The target is a bacterial HTH arsR-type domain-containing protein.

Target sequence: MESPLHRFKAEFFKALGHPVRLAILDALREGEMSVGRLAEELGLEQPSISQQLSVLRQRGFVETRKEGTSIYYRTADPKVYAFLDLGRAIFERQLKTQSDLLSELQESSPQS

Starting nanobody, numbered sequentially along the chain: QVQLQESGGGLVQPGGSLRLSCAASGFSIKYLYLSWVRQAPGEGREWVSSIDPGGGTTYYADSVKGRFTIARDNVKNTLYLLMDSLKSDDTAVYYCARSFDFWLSMEVTYWGQGTQVTVSS

A model of the two together, with the target as the first chain:
Amino acid sequence: MESPLHRFKAEFFKALGHPVRLAILDALREGEMSVGRLAEELGLEQPSISQQLSVLRQRGFVETRKEGTSIYYRTADPKVYAFLDLGRAIFERQLKTQSDLLSELQESSPQS
Amino acid sequence: QVQLQESGGGLVQPGGSLRLSCAASGFSIKYLYLSWVRQAPGEGREWVSSIDPGGGTTYYADSVKGRFTIARDNVKNTLYLLMDSLKSDDTAVYYCARSFDFWLSMEVTYWGQGTQVTVSS
Repeated sequence: MESPLHRFKAEFFKALGHPVRLAILDALREGEMSVGRLAEELGLEQPSISQQLSVLRQRGFVETRKEGTSIYYRTADPKVYAFLDLGRAIFERQLKTQSDLLSELQESSPQS
Repeated sequence: QVQLQESGGGLVQPGGSLRLSCAASGFSIKYLYLSWVRQAPGEGREWVSSIDPGGGTTYYADSVKGRFTIARDNVKNTLYLLMDSLKSDDTAVYYCARSFDFWLSMEVTYWGQGTQVTVSS
């Protein structure tokens, strides 16, 4: 059985390893949003957004605030953005040529 | 519904300039990676340029670096490609594309219809 601390660290990084969850966190940089607003901004369905928000909330990346019948999500600790920005900078530095990006674009054309 | 509509292509002489536009609807471009990709007749798709969410960092293929500029207008929800010093090798259909993430994989989640650029000597 893994220690609780090791499991927490592993789940922390797993939560950041998903494109939609990263997009949600970026959308929340400037303030809180409801599920409906996130779906509208990202062009996704509300059930998909709710599923990803549940993962982020469970791992402590987002918090909720209830106002009447509405639920708003916000980033629990804005230091996550400094971490994400450093990761992006590391990735950008490691790029050799823009051809690597083109190869990934060609391979990732999604079906439906 | 999610849509991307390119415009601004046309016929131009070598050394000329064009400004391409990509109007987005059904989502906000502010929070997504956006790219220009081109395809010449009989060839595969060639990545041209990309821009980070919020417009902080831009990337260019070596073949266009210094001649092309990518930009976004979050108010108009529109992506731009300013093309200067055009060459015959730039002749292609230009597509805009969106993706949710750069550093895990730049999976394109939607493609536009494309706009034709022809550089004729």

All structures and outcomes here are computed rather than measured, with each effect judged by comparing predicted interfaces.

## Mutant 1: position 54

The first edit puts arginine in place of Gly54, a residue in the binder's CDR2 with no steady contact with the target. The mutant scores above the starting design and becomes the reference, the design on which further edits are made.

Arg54 forms a salt bridge with target Glu30 and a hydrogen bond to the backbone of target Asp26. It also comes near the target's Arg29, but pairing with an acidic neighbourhood probably outweighs that repulsion.

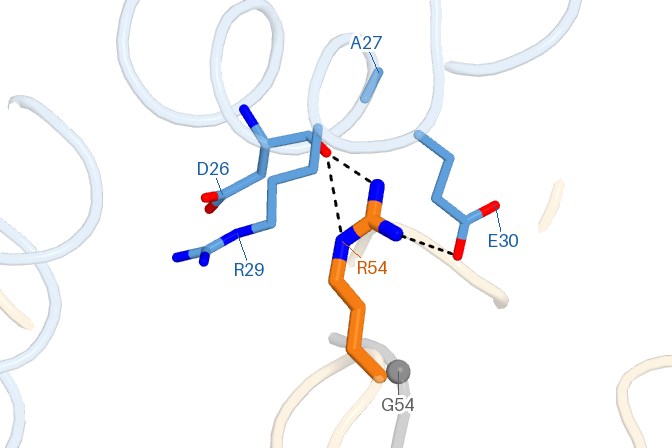
Arginine (new, orange) in place of Gly54 (old, gray), with target Asp26, Ala27, Arg29 and Glu30 in blue. Dashes in these pictures mark polar contacts in a single prediction; a bond that most other predictions lack is treated as absent in the text.

## Mutant 2: position 54

Aspartate in place of Arg54 reverses the charge of the binder residue that reaches target Asp26 and Glu30. This mutant scores far below the reference, so arginine stays.

The prediction cannot place the binder with confidence, leaving no contacts to interpret. Repulsion between the new carboxylate and the target's acidic side chains is a reasonable guess.

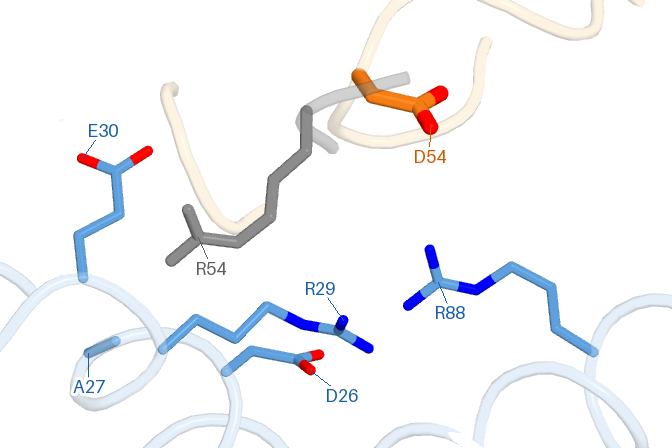
Aspartate in place of Arg54, with target Asp26, Arg29, Glu30 and Arg88.

## Mutant 3: position 98

In the binder's CDR3, tyrosine goes in place of Arg98, which hydrogen-bonds to the backbone of target Leu42. The result scores far below the reference and is dropped.

Again, no reliable pose emerges. Arginine is a long, flexible donor well suited to a backbone carbonyl, and a rigid ring may fail to reach that partner or may disturb the loop.

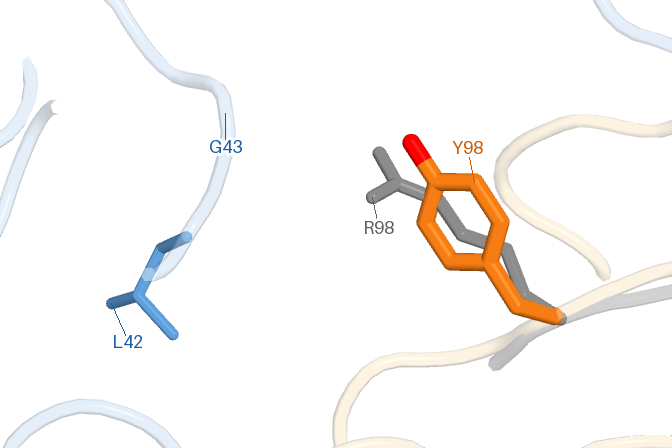
Tyrosine in place of Arg98, with target Leu42 and Gly43.

## Mutant 4: position 108

Tyrosine in place of Val108 enlarges a CDR3 residue that only grazes target Ser108. Scoring above the reference, this mutant takes over that role.

The binder shifts, and Tyr108 lies against target His18, Pro19 and Val20. Binder Tyr31 and Phe100 pick up target Leu42 as binder Phe27 leaves it, and binder Phe102 meets target Phe91, although the salt bridge from binder Asp101 to target Arg88 is lost. The broad ring probably covers a largely nonpolar patch that valine cannot reach.

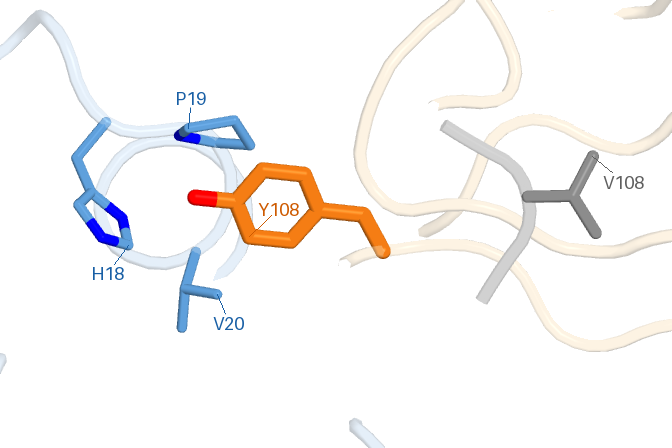
Tyrosine in place of Val108, with the old binder overlaid on the new pose beside target His18, Pro19 and Val20.

## Mutant 5: positions 28 and 104

The binder receives phenylalanine in place of Ser28 in CDR1 and serine in place of Leu104 in CDR3. Ser28 hydrogen-bonds to target Glu41 through both backbone and side chain, while Leu104 brushes target Ser108. Together the edits score far below the reference, and neither is kept.

Phe28 preserves the backbone bond and packing but loses the side-chain bond. Ser104 makes no stable contact, and binder Phe102 and Trp103 both leave target Phe91. The missing hydroxyl, a loosened CDR3 or both could be responsible.

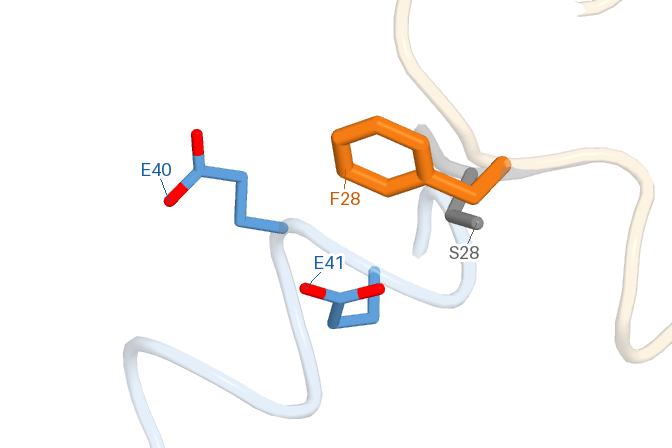
Phenylalanine in place of Ser28, with target Glu40 and Glu41.

## Mutant 6: position 57

Serine in place of Thr57 removes a methyl group from a CDR2 residue that rests against target Glu92 and hydrogen-bonds to it. The mutant scores above the reference, and the edit is carried forward.

Ser57 makes the same contacts, so they do not explain the gain. The hydroxyl appears to be enough for pairing with the glutamate.

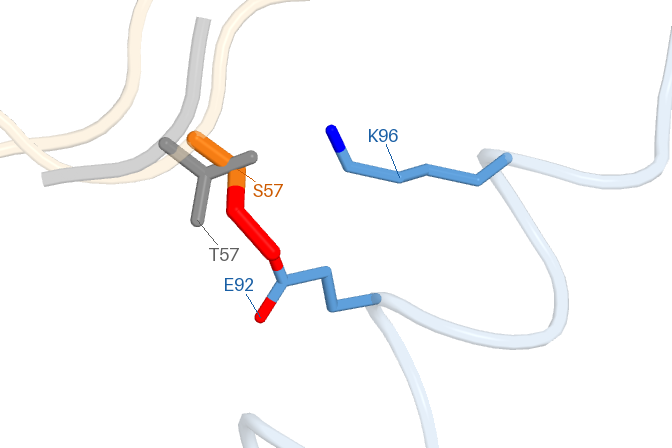
Serine in place of Thr57, with target Glu92 and Lys96.

## Mutant 7: position 103

This edit sets phenylalanine in place of Trp103, a CDR3 residue lying against target Phe91 and Leu95. It scores about level with the reference, which keeps its tryptophan.

Phe103 settles against target Leu105 instead, and binder Asp101 loses touch with target Pro19. This hydrophobic stretch of the target seems to offer a smaller nonpolar ring a comparable resting place.

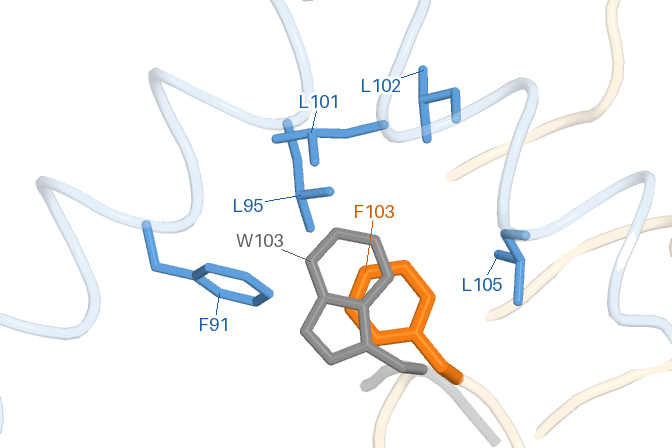
Phenylalanine in place of Trp103, with target Phe91, Leu95, Leu101, Leu102 and Leu105.

## Mutant 8: position 33

Arginine goes in place of Tyr33, a CDR1 residue in marginal contact with target Arg88. The mutant scores far below the reference and is set aside.

Arg33 only skims target Leu95, and the pose moves. Binder Ser57 loses its hydrogen bond to target Glu92, while binder Trp47 and Tyr59 leave target Leu105 and Lys96, respectively. A positive charge introduced near the target's Arg88 may push the binder out of position.

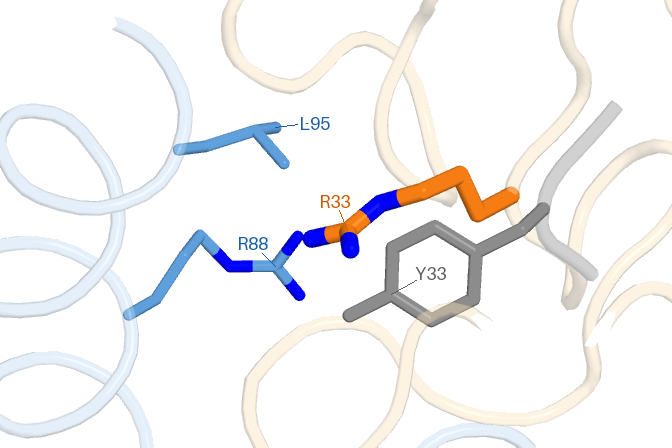
Arginine in place of Tyr33, with target Arg88 and Leu95.

## Mutant 9: positions 53 and 108

Here the binder has serine in place of Pro53 and valine in place of Tyr108. The CDR2 proline lightly touches target Asp26, and the tyrosine covers target His18, Pro19 and Val20. The pair scores far below the reference and is discarded.

Ser53 stays at the fringe of the interface, while Val108 meets target Leu105 in a shifted pose. Binder Tyr31 loses target Leu42, and binder Phe100 loses target Ala23. Mutant 4 suggests that removing the tyrosine accounts for some of the drop, though the serine may add to it.

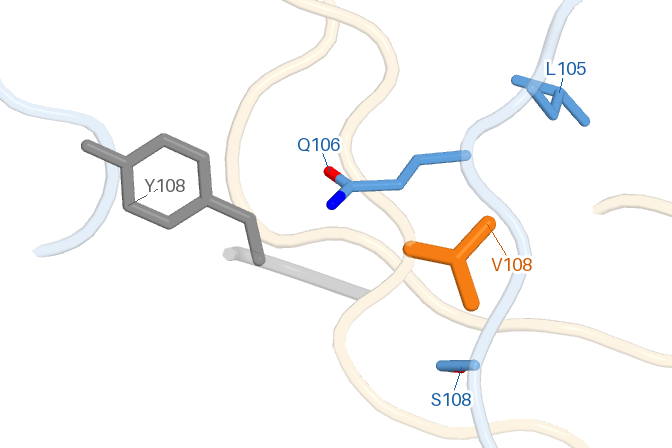
Valine in place of Tyr108, with the old binder overlaid on the new pose beside target Leu105, Gln106 and Ser108.

## Mutant 10: position 32

Phenylalanine in place of Leu32 adds a ring at a CDR1 position that has no consistent target contact. Mutant and reference score about the same, and leucine is retained.

Phe32 reaches target Leu42, but the salt bridge between binder Lys30 and target Glu30 disappears. The gain and the loss may simply cancel.

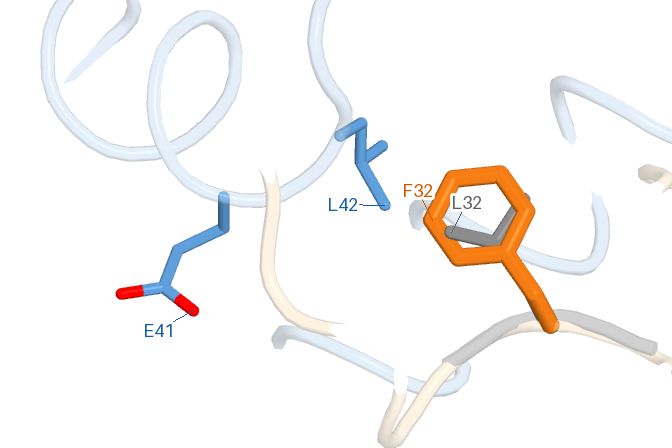
Phenylalanine in place of Leu32, with target Glu41 and Leu42.

## Mutant 11: position 54

The edit is isoleucine in place of Arg54. In the current reference, this binder arginine lies along target Asp26 and Arg29, bonds to the Asp26 backbone, and forms salt bridges with Asp26 and Glu30. With isoleucine the design scores far below the reference, which stands.

Ile54 keeps the packing but none of the polar interactions, and the binder shifts. Taken with glycine and aspartate, this suggests that the site rewards positive charge and hydrogen-bond donation more than bulk alone.

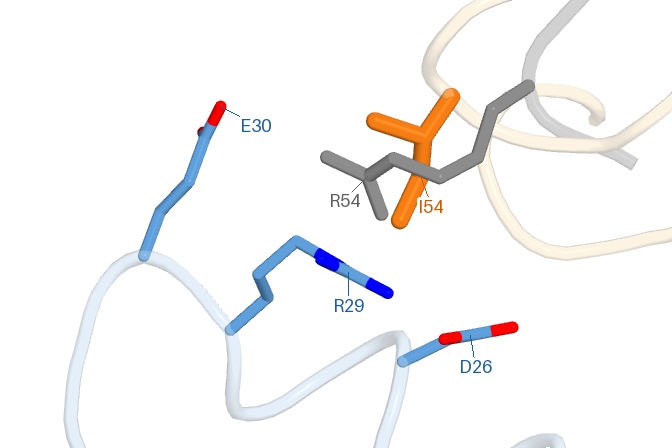
Isoleucine in place of Arg54, with target Asp26, Arg29 and Glu30.

## Mutant 12: positions 57 and 108

This mutant combines threonine in place of Ser57 with phenylalanine in place of Tyr108. The binder's serine hydrogen-bonds to target Glu92, and its tyrosine sits on target His18, Pro19 and Val20. The combination scores far below the reference, so both edits are dropped.

The pose changes, Thr57 has no lasting contact, and Phe108 lands on target Leu102 and Leu105. The tyrosine hydroxyl may help hold the ring at its former site, although no hydrogen bond is seen for it. Threonine already scores below serine at position 57, so phenylalanine cannot be given all the blame.

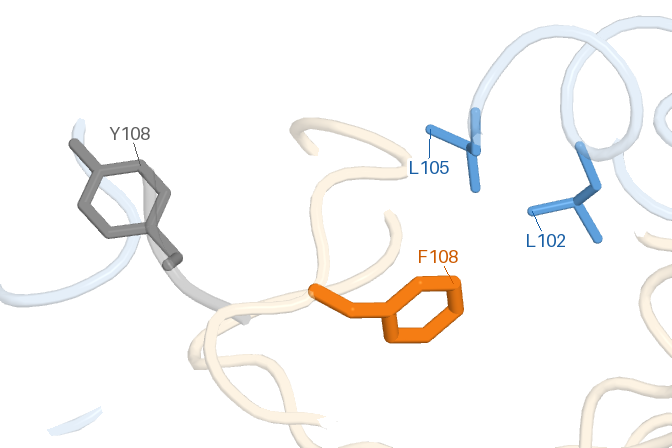
Phenylalanine in place of Tyr108, with the old binder overlaid on the new pose beside target Leu102 and Leu105.

## Mutant 13: position 53

Tyrosine in place of Pro53 puts a large side chain where the binder only just reaches target Asp26. It scores below the reference and is not adopted.

Tyr53 presses against target Asp26 and Arg88 and hydrogen-bonds to the latter. Elsewhere, binder Tyr59 loses target Lys96 and binder Trp111 loses target Pro110. The local gains may come at the expense of the wider fit, or of a loop shape that proline supports.

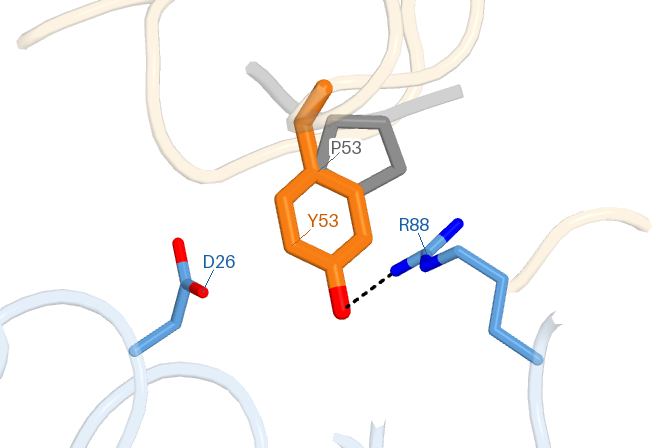
Tyrosine in place of Pro53, with target Asp26 and Arg88.

## Mutant 14: position 106

Valine goes in place of Met106, a CDR3 residue in glancing contact with target Glu107 and Ser108. The mutant scores roughly even with the reference, which is left unchanged.

Val106 has no steady partner, and binder Trp47 and Trp111 lose their contacts with target Leu105 and Pro110. The methionine side chain apparently contributes little to the interface.

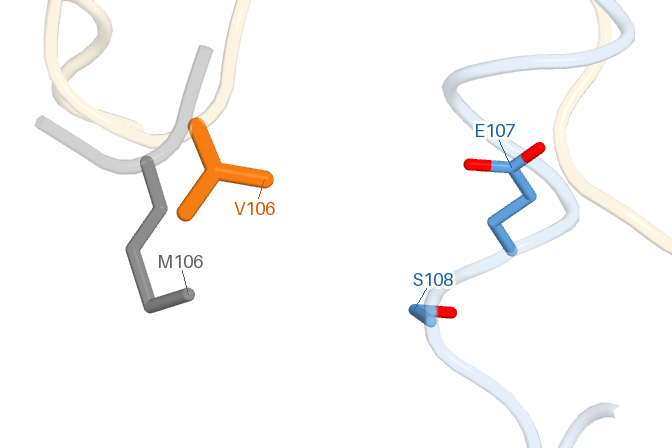
Valine in place of Met106, with target Glu107 and Ser108.

## Mutant 15: positions 52 and 106

The binder takes threonine in place of Asp52 and proline in place of Met106. The CDR2 aspartate forms a salt bridge with target Arg88, while the methionine grazes target Glu107 and Ser108. This pair scores above the reference, and both edits are carried forward.

Thr52 only brushes target Glu92 and Pro106 makes no stable contact, so new contacts do not account for the gain. Asp52 lies near target Glu92 in the starting design, and removing its charge may ease repulsion. Proline may instead, or also, stiffen CDR3. Neither edit is tested alone.

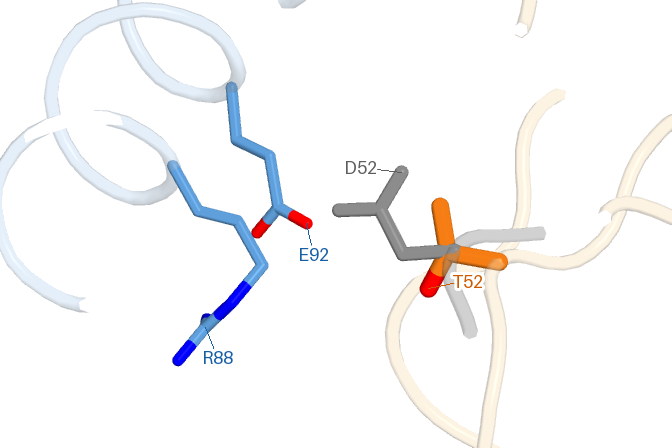
Threonine in place of Asp52, with target Arg88 and Glu92.

## Mutant 16: position 104

Glutamine in place of Leu104 brings a polar group to a CDR3 position that lightly touches target Leu105 and Ser109. The result scores below the reference, so leucine remains.

Gln104 hydrogen-bonds to target Gln106, but binder Trp47 and Phe102 both leave target Leu105, and binder Asp62 approaches the like-charged target Asp100. The new bond probably does not repay the lost hydrophobic packing.

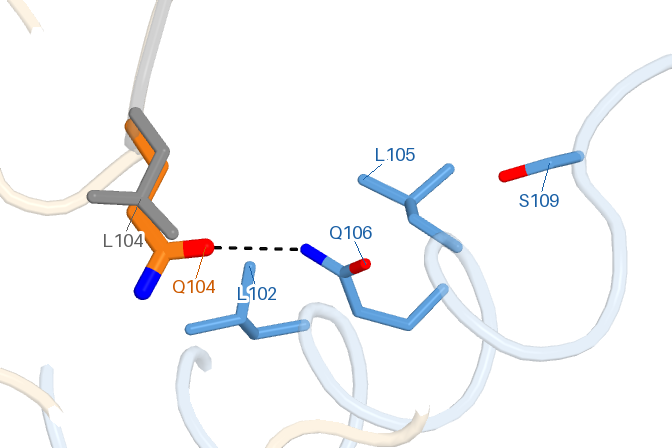
Glutamine in place of Leu104, with target Leu102, Leu105, Gln106 and Ser109.

## Mutant 17: positions 50 and 103

The binder edits are aspartate in place of Ser50 and tyrosine in place of Trp103. The CDR2 serine skims target Leu105, while the tryptophan now spans target Phe91, Leu95, Leu101 and Leu105. The mutant scores far below the reference and is not kept.

In the shifted pose neither new residue holds a contact, and binder Trp47 and Phe102 lose target Leu105. Since phenylalanine is tolerated at position 103 in an earlier reference, a smaller ring alone is an unlikely cause. The new charge, the new hydroxyl or both may suit this nonpolar surface poorly.

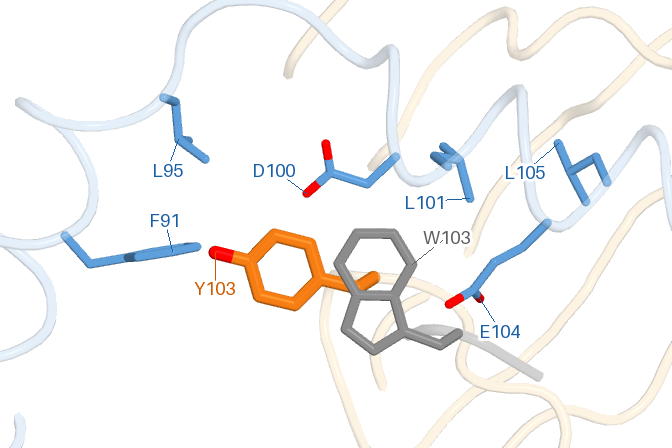
Tyrosine in place of Trp103, with target Phe91, Leu95, Leu101 and Leu105.

## The final design

The best design overall is mutant 15, which scores far above the start and has a confidently predicted interface. It carries Thr52, Arg54, Ser57, Pro106 and Tyr108.

Final sequence: QVQLQESGGGLVQPGGSLRLSCAASGFSIKYLYLSWVRQAPGEGREWVSSITPRGGSTYYADSVKGRFTIARDNVKNTLYLLMDSLKSDDTAVYYCARSFDFWLSPEYTYWGQGTQVTVSS

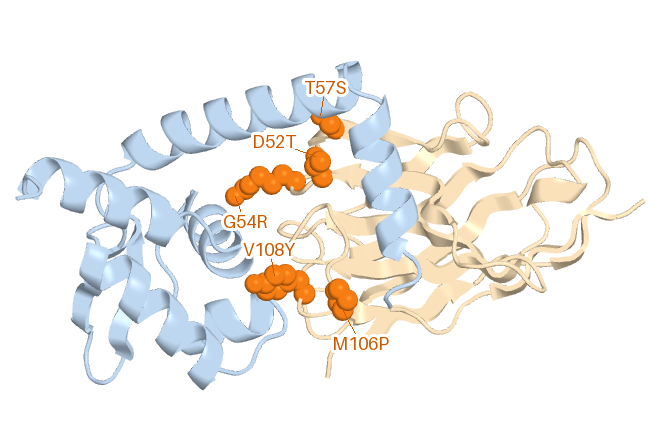
The whole final complex, with the target pale blue, the binder pale orange and the side chains that differ from the start as orange spheres.

## What this target wants

The predictions favor aromatic CDR3 side chains over the target's hydrophobic surfaces. Binder Phe100 and Tyr108 cover the region around target Pro19 and Val20, with binder Tyr31 joining Phe100 at target Leu42. Binder Phe102 and Trp103 cover target Phe91, Leu95 and Leu105, helped at Leu105 by framework Trp47. Tyrosine is preferred at position 108, while 103 accepts tryptophan or phenylalanine.

Around this packing, the predictions favor well-matched polar groups on the binder: arginine at 54 for the acidic patch at target Asp26, serine at 57 for target Glu92, and a backbone hydrogen bond from Ser28 to target Glu41. They also favor keeping binder Tyr33, Pro53, Arg98 and Leu104, although none is prominent in the final interface. Thr52 and Pro106 are supported only as a pair.

They disfavor an acidic or purely hydrophobic residue at binder position 54, arginine at 33 near target Arg88, and probably added polarity facing the target's leucine-rich helix. An extra hydrogen bond is not expected to help when it costs packing elsewhere.